An antibody Fv against a DUF2442 domain

Our starting design is an antibody Fv, with heavy and light variable domains, set against a DUF2442 domain-containing protein from Cytophagales.

The target sequence: MAEIENFEVLENYYIRFRFTDGLEKLIDFKPYIKDNPITKPLADFDYFKQVHLYERGSGIYWPNGYDFDPTYLRDYVEGEILAKA

The starting design: VH: DVQLQESGPSLVKPSQTLSLTCSVTGDSIESNEWSWIRKFPGNRLEYMGYVFDERSRFYNPSLKSRISITRDTSKNQYYLDLNSVTTEDTATYYCANAGLDYWGQGTLVTVSA VL: DIVLTQSPATLSVTPGNSVSLSCRASQSILRFLHWYQQKSHESPRLLIKYAEKSPSGIPSRFSGSGSGTDFTLSINSVETEDFGMYFCQQFYGQLQTFGGGTKLEIK

Computed backbone of the complex, before any changes:
């Protein structure tokens, strides 16, 4: 399965991903930030920027353990921009 | 409004598995994380964990491999299983939504021979 | 684990007087702290969100302040229905934790 090679945190809670097979995804994380203790910390942008990559690119996670796996991120459809520079 | 209701046994013997059900009305359990919290004698609250789906779960490390939180979206219910209980697991158990602004009434579970 | 220390353990107050309840975190938790009220035989009730925000339906006499490690719940002009337990709760770290509570009782 394709793993995450790298990512870049952008403005307005977007993250750009590059996968090991060369696919790129631009994902809007605002829809995942809800009014609860689990996800609301991500609304603080300094907290949002503390996202990390698991070993071997097997996912991303925040300090409270909220995470996403590569399959979910790769299957994201909305906001996919194949022609971004 | 979201309503949560715990159900299950009030007495469990040591070494057995404590199994509780939370029935949710007024919201679909598919869209959010759902929590279990317990309150020990002496008013100490402990966050036990949450479930969202197969990929997004959290369990309190102090409960290690004894805890399992699962859901059944067709019944709009989620569940707590706590294995190998001791008298120290005697507590009032609450289910709650992710926001911890909607709680069940709580159910006292006593672990006793 | 992030430890929340609440003080005092018990507060005796005459209705009409104002009080402040303290919650101190073992490390900075920014403003990722909620306050709850729990009366006898009831479930916890969310009083204050994110250190300072008041949920709908919460009386204005309840207010929260603080950030980092020191947090305060203030109750202006305590009413008889306010007696009970008060808990702080943090959600900065991986494990959400609660303080040991402050009991508010009639003097």
């Amino acid at each position: 399965m394709a793993e995450i090679e790298n990512f870049e945190v952008l403005e307005n809670y977007y993250i750009r991903f590059r996968f090991t097979d060369g696919l790129e995804k631009l994902i809007d994380f605002k829809p995942y930030i809800k009014d609860n203790p689990i996800t609301k910390p991500l609304a603080d942008f300094d907290y949002f920027k503390q996202v990390h990559l698991y070993e071997r690119g097997s996912g991303i996670y925040w300090p409270n353990g909220y995470d996403f796996d590569p399959t979910y991120l790769r299957d994201y459809v909305e906001g996919e921009i194949l022609a971004k520079a | 409004d979201v309503q949560l209701q715990e159900s299950g046994p009030s007495l469990v013997k040591p070494s057995q598995t404590l199994s509780l059900t939370c029935s949710v009305t007024g919201d679909s359990i598919e869209s959010n994380e759902w929590s279990w919290i317990r309150k020990f004698p002496g008013n100490r609250l402990e966050y036990m964990g949450y479930v969202f789906d197969e990929r997004s779960r959290f369990y309190n490390p102090s409960l290690k491999s004894r805890i399992s939180i699962t859901r059944d979206t067709s019944k709009n219910q989620y569940y707590l299983d706590l294995n190998s209980v001791t008298t120290e697991d005697t507590a009032t158990y609450y289910c709650a939504n992710a926001g911890l602004d909607y709680w069940g009434q709580g159910t006292l579970v006593t672990v006793s021979a | 684990d992030i430890v929340l220390t609440q003080s005092p353990a018990t507060l005796s107050v005459t209705p009409g007087n104002s009080v402040s309840l303290s919650c101190r975190a073992s490390q900075s938790i920014l403003r990722f702290l909620h306050w709850y009220q729990q009366k006898s035989h009831e479930s916890p009730r969310l009083l204050i969100k994110y250190a300072e925000k008041s949920p709908s339906g919460i009386p204005s006499r309840f207010s929260g302040s603080g950030s980092g490690t020191d947090f305060t719940l203030s109750i202006n002009s305590v009413e008889t229905e306010d007696f009970g337990m008060y808990f702080c709760q943090q959600f900065y770290g991986q494990l959400q934790t609660f303080g040991g509570g402050t009991k508010l009782e009639i003097k």

Binder residues carry H: or L: for the heavy or light chain, target residues have no prefix, and numbering runs sequentially along each chain. Every structure and outcome here is computed, and none is measured.

The Fv sits over a target loop and the helix that follows it. On the heavy side, the H:S31 backbone hydrogen-bonds to K34, H:A98 rests on N36, and H:E33 and H:Y50 lie against I38. Farther along, H:R55 forms a salt bridge with D69. On the light side, L:K49 and L:Y50 hold D35, L:H34 meets P37, L:F91 covers P37 and P41, and L:F32 touches P41 and Y47. L:Y92 also lies on Y47, and L:Q94 reaches N64. Each round makes replacements in the parent, the best design so far.

We begin with H:L100F, and predicted affinity is essentially unchanged. This CDR-H3 leucine has no steady target contact. The phenylalanine reaches P37, but L:H34 loses its contact with that same proline, so one contact may simply stand in for another. We keep the starting design.

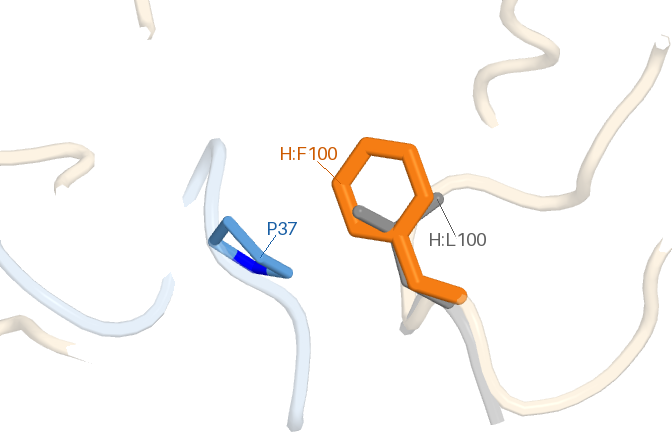
H:L100F beside P37, with the old side chain in gray, the new one in orange and the target in blue. Dashes in these pictures mark polar contacts in a single prediction; the text follows the consensus of the predictions, so the two can differ.

With H:S31Y, in CDR-H1, predicted affinity increases greatly. The serine's backbone hydrogen bond to K34 gives way to a glancing contact from the tyrosine. Across the interface, L:F32 gains K40 and leaves Y47, while L:Q94 eases away from N64. These contacts do not explain so large a gain. This variant becomes the parent.

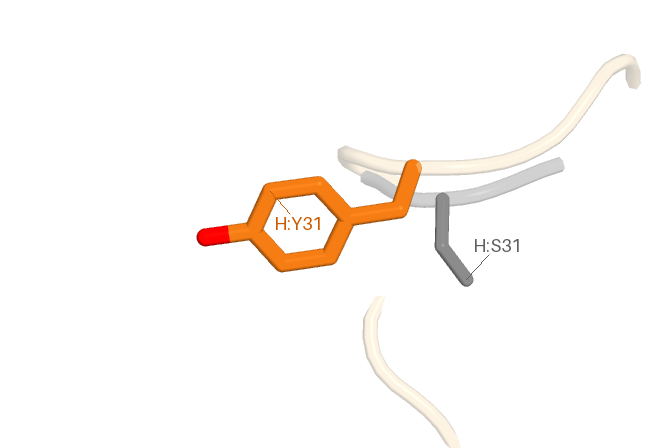
H:S31Y, with no target residue near enough to be drawn.

Next comes L:F91W + L:Y92L + L:Q94L, which is predicted to bind far more weakly. In the parent, these CDR-L3 residues cover P37 and P41, hold Y47 and graze P63 and N64, respectively. The variant has no reliable placement on the target. A larger ring could crowd the prolines, and leucine gives up aromatic contact with Y47, but we cannot separate the three effects.

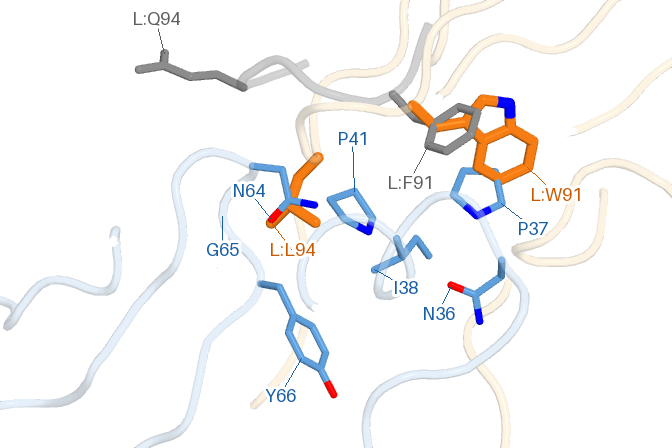
L:Q94L and L:F91W, laid onto the parent's pose, with N36, P37, I38, P41 and N64 among the target residues.

For H:F52Y + H:S56N + L:Q94A, predicted binding is much weaker. In the parent, CDR-H2 meets the target's C-terminal tail: H:F52 lies against A83 and K84, and H:S56 hydrogen-bonds to K84. The tyrosine keeps only K84, and the asparagine touches it without the bond. L:A94 settles against N64, while L:F32 trades K40 and D44 for Y47. A looser hold on the tail may contribute.

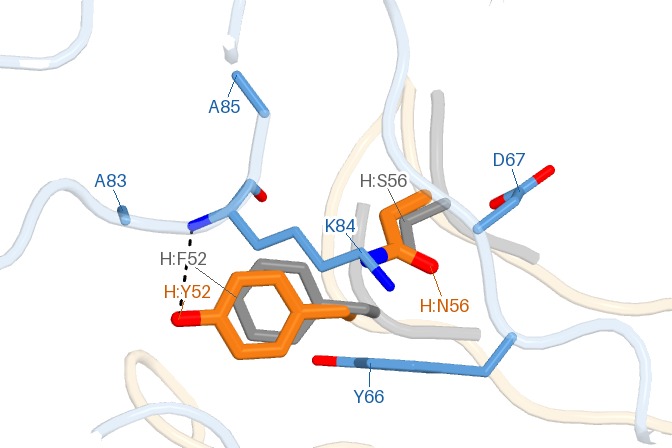
H:F52Y and H:S56N with Y66, D67, A83, K84 and A85.

Taken alone, H:F52Y sharply decreases predicted affinity. Only a hydroxyl is added, yet the ring loses steady contact with A83 and K84, and the Fv adopts a different pose. The inference is that this parent's arrangement has trouble accommodating a polar tip on that ring.

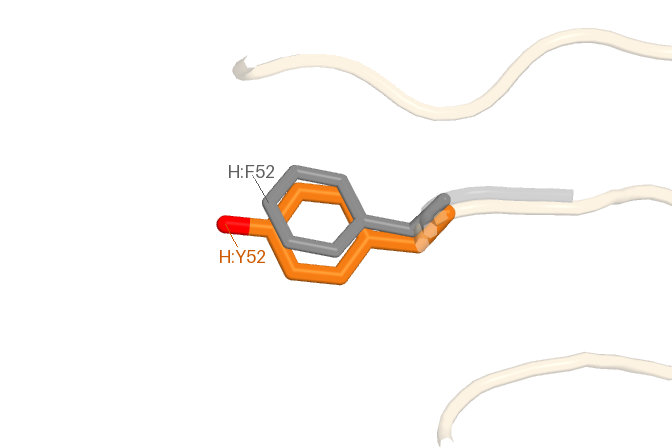
H:F52Y, with the old binder laid onto the new pose and no target residue near enough to draw.

H:S56N by itself is computed to be strongly unfavorable. Again the hydrogen bond to K84 becomes a simple contact, and L:F32 moves from K40 to Y47. Asparagine can form hydrogen bonds too, but its longer amide may not fit where serine's short hydroxyl does. Either CDR-H2 replacement is therefore enough to cause a large predicted loss in this parent.

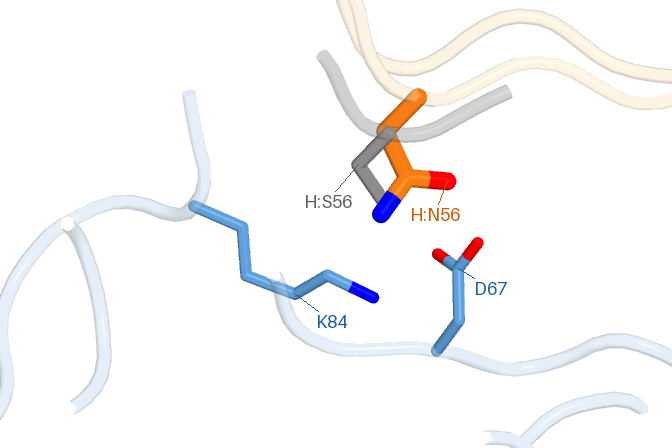
H:S56N beside D67 and K84.

Turning to CDR-L1, L:F32L makes predicted binding far weaker. The parent's phenylalanine spreads across K40, P41 and D44, and with leucine no dependable pose emerges. Leucine is still hydrophobic, so the broad, flat face of the ring may be what suits this helical surface.

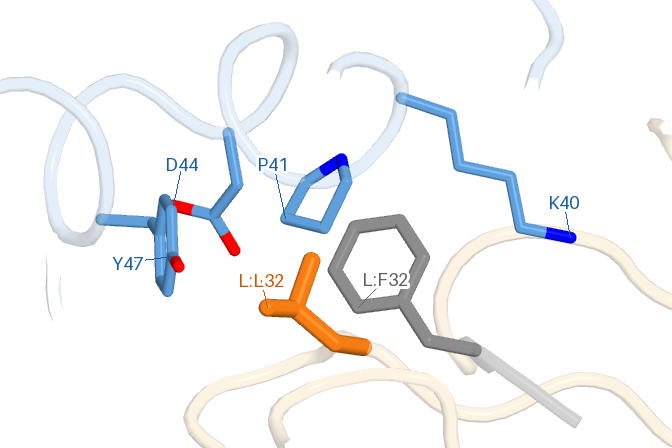
L:F32L with K40, P41, D44 and Y47.

The combination H:R55L + H:A98L + L:F32R brings a large decrease in predicted affinity. It removes the charge that pairs with D69, adds bulk against N36, and puts a positive side chain near K40 in place of the ring. Any of these could matter, and the resulting pose is too uncertain to tell us which.

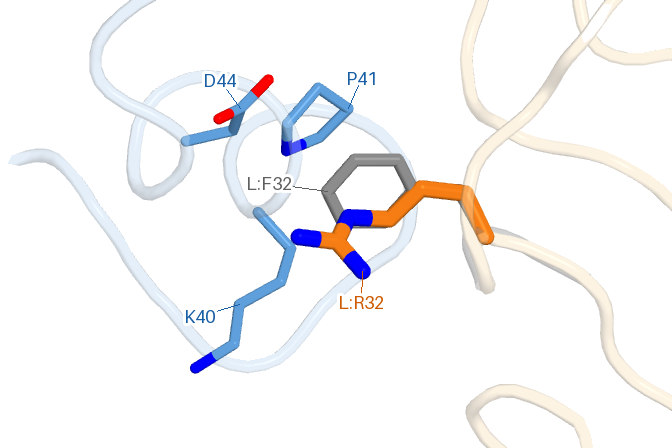
L:F32R, laid onto the parent's pose, with K40, P41 and D44.

H:F52L + H:R55M + H:S56I is predicted to bind much more weakly. Leucine and isoleucine find no steady contact where their predecessors held the tail, and methionine only brushes D69, with no salt bridge. The pose shifts, and L:F32 loses K40. Taken together, these nonpolar side chains seem poorly matched to a patch with charged partners.

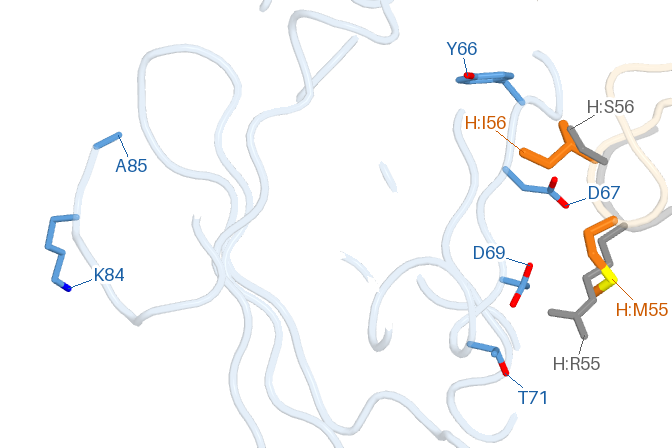
H:R55M and H:S56I with Y66, D67, D69, T71, K84 and A85.

With H:Y31P + H:E33Q + H:S56D, predicted affinity falls steeply. The parent's residues here graze K34, lie against I38 and hydrogen-bond to K84, whereas the variant cannot be placed with any certainty. Proline constrains the backbone, glutamine removes a charge and aspartate adds one, so no single cause stands out.

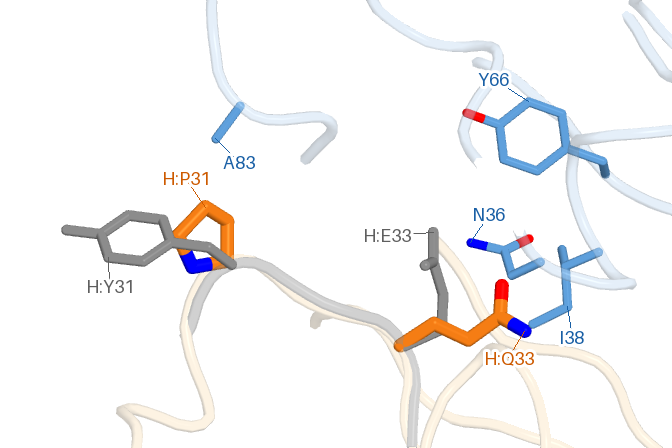
H:Y31P and H:E33Q, laid onto the parent's pose, with N36, I38, Y66 and A83.

For H:F52Y + L:Q94A + L:L95G, predicted binding is stronger. Previously L:Q94 only grazed P63 and N64, and L:L95 had no steady contact. Now L:A94 and L:G95 form backbone-to-backbone hydrogen bonds with P63 and N64, respectively. Smaller side chains, and glycine's flexibility, plausibly let CDR-L3 approach the target's main chain. H:N32 gains a hydrogen bond to K34, H:R55 reaches Y72 and H:F58 meets G65, while L:F32 lets go of K40 and D44.

H:Y52 has no steady target contact. Remember that it is computed to be unfavorable alone, and that it also appears with L:Q94A in an unfavorable combination. Context evidently matters, but no variant isolates L:L95G, so the credit belongs to the set. All three replacements enter the new parent.

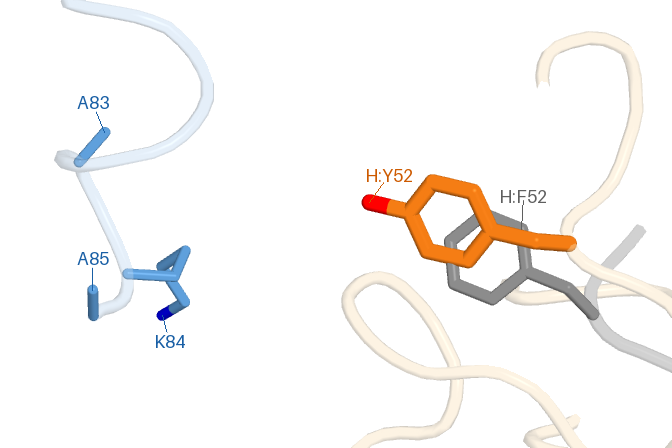
H:F52Y with A83, K84 and A85.

L:G93T is computed to be highly unfavorable. The glycine sits in that same CDR-L3 loop, just brushing P63 and N64, and with threonine there is no trustworthy pose. A branched side chain may crowd the target or prevent a backbone shape that glycine allows.

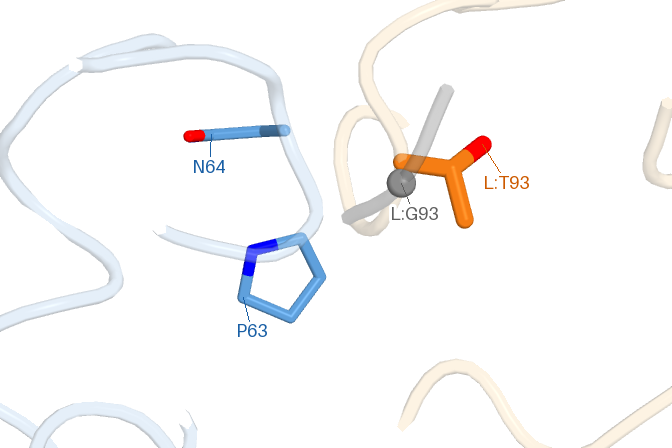
L:G93T beside P63 and N64.

After H:F58A, the Fv is predicted to bind far more weakly. The CDR-H2 phenylalanine lies against G65, a strand residue with no side chain to keep a ring away from its backbone. Alanine hardly reaches it, and the L:G95 hydrogen bond to N64 disappears too. The ring may help support the neighboring backbone pairing.

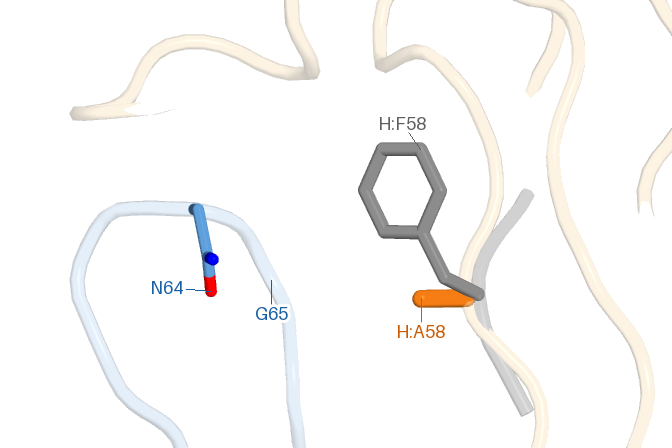
H:F58A with N64 and G65.

Shortening an acid, H:E33D, greatly decreases predicted affinity. Glutamate lies against I38, while aspartate instead hydrogen-bonds to N36. H:Y47 and L:Q96 move onto I38 and H:L100 onto P37, but the hydrogen bonds from H:N32 and the H:Y31 backbone to K34 are lost, as is that from L:G95 to N64. With the charge unchanged, side-chain length appears to matter.

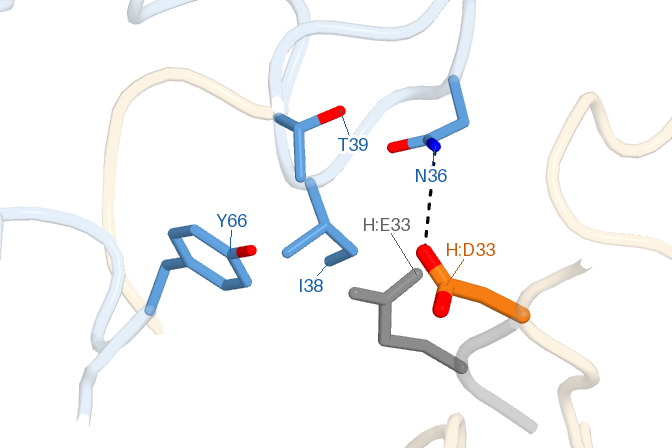
H:E33D with N36, I38, T39 and Y66.

H:Y50F, in CDR-H2, makes predicted binding much weaker. The ring still touches I38 and adds T39, but the pose shifts. H:E33 leaves I38 for a salt bridge with K34, H:Y47 moves onto I38, and H:Y31 and H:N32 lose their bonds to K34. The hydroxyl may help position the Fv, although it shows no hydrogen bond to the target.

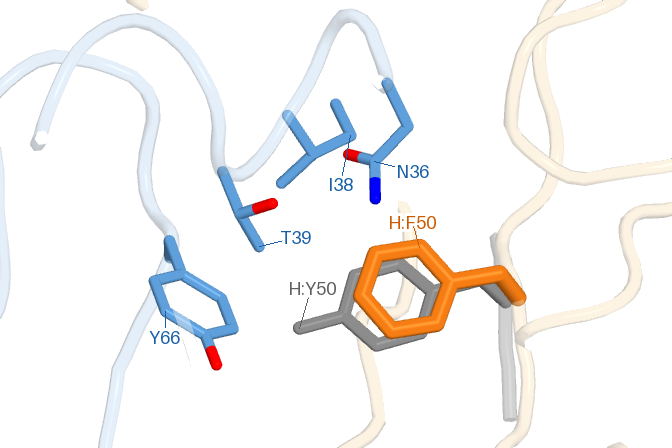
H:Y50F, with the old binder laid onto the new pose, beside N36, I38, T39 and Y66.

With H:A98E + H:G99S + L:F32L, predicted affinity decreases sharply. Glutamate still meets N36, serine grazes D35 where glycine grazed N36 and P37, and leucine keeps the ring's contacts with P41 and Y47. The larger changes lie elsewhere: H:Y31 and H:N32 lose K34, and H:E33 yields I38 to H:Y47 and L:Q96, while H:L100 gains P37. Extra bulk in CDR-H3 could be responsible, but L:F32L alone is already computed to be unfavorable in an earlier parent.

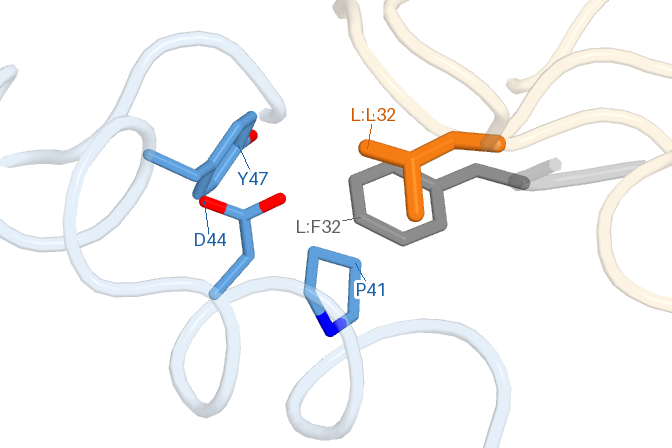
L:F32L with P41, D44 and Y47.

The best design overall thus carries H:S31Y + H:F52Y + L:Q94A + L:L95G. It is predicted to bind far more tightly than the start, with a confidently modelled interface.

Its sequence: VH: DVQLQESGPSLVKPSQTLSLTCSVTGDSIEYNEWSWIRKFPGNRLEYMGYVYDERSRFYNPSLKSRISITRDTSKNQYYLDLNSVTTEDTATYYCANAGLDYWGQGTLVTVSA VL: DIVLTQSPATLSVTPGNSVSLSCRASQSILRFLHWYQQKSHESPRLLIKYAEKSPSGIPSRFSGSGSGTDFTLSINSVETEDFGMYFCQQFYGAGQTFGGGTKLEIK

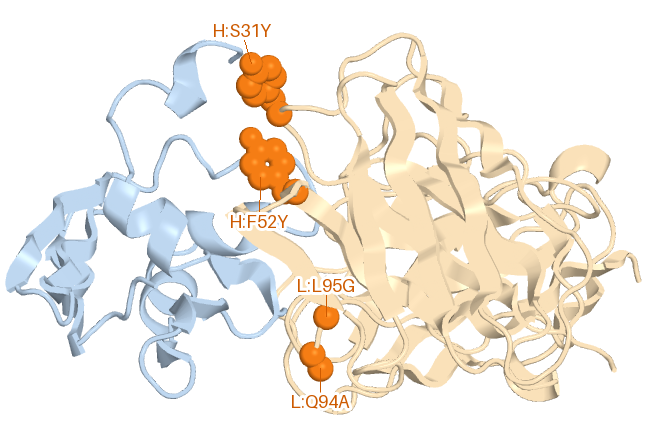
The whole final complex, with the target in pale blue, the binder in pale orange and the side chains that differ from the start as orange spheres.

So what does this target want? Along the stretch from K34 to P41, the predictions favor tyrosine at H:31, whose backbone joins H:N32 in holding K34, and full-length glutamate at H:33 with tyrosine at H:50 against I38. They favor phenylalanine at L:32, over P41 and Y47. The best model also keeps L:F91 on the prolines, L:Y92 on Y47 and Q50, small H:A98 on N36, and L:K49 and L:Y50 on D35, though none of these is tested alone.

From P63 to D69, the predictions favor close backbone contact. That means glycine at L:93, alanine and glycine together at L:94 and L:95, and a ring at H:58 over G65. Serine at H:56 now hydrogen-bonds to D67, as does the H:R57 backbone, while H:R55 pairs its backbone with D69 and lies against Y32, F68 and Y72.

The predictions argue against shrinking the rings at L:32 and H:58, branching at L:93, making CDR-H2 broadly nonpolar, or assuming that a conservative replacement at H:33, H:50 or H:56 is harmless. They support H:Y52 only in the company of the smaller CDR-L3 pair. Above all, they disfavor new local contacts that come at the cost of the hydrogen bonds to K34 and N64.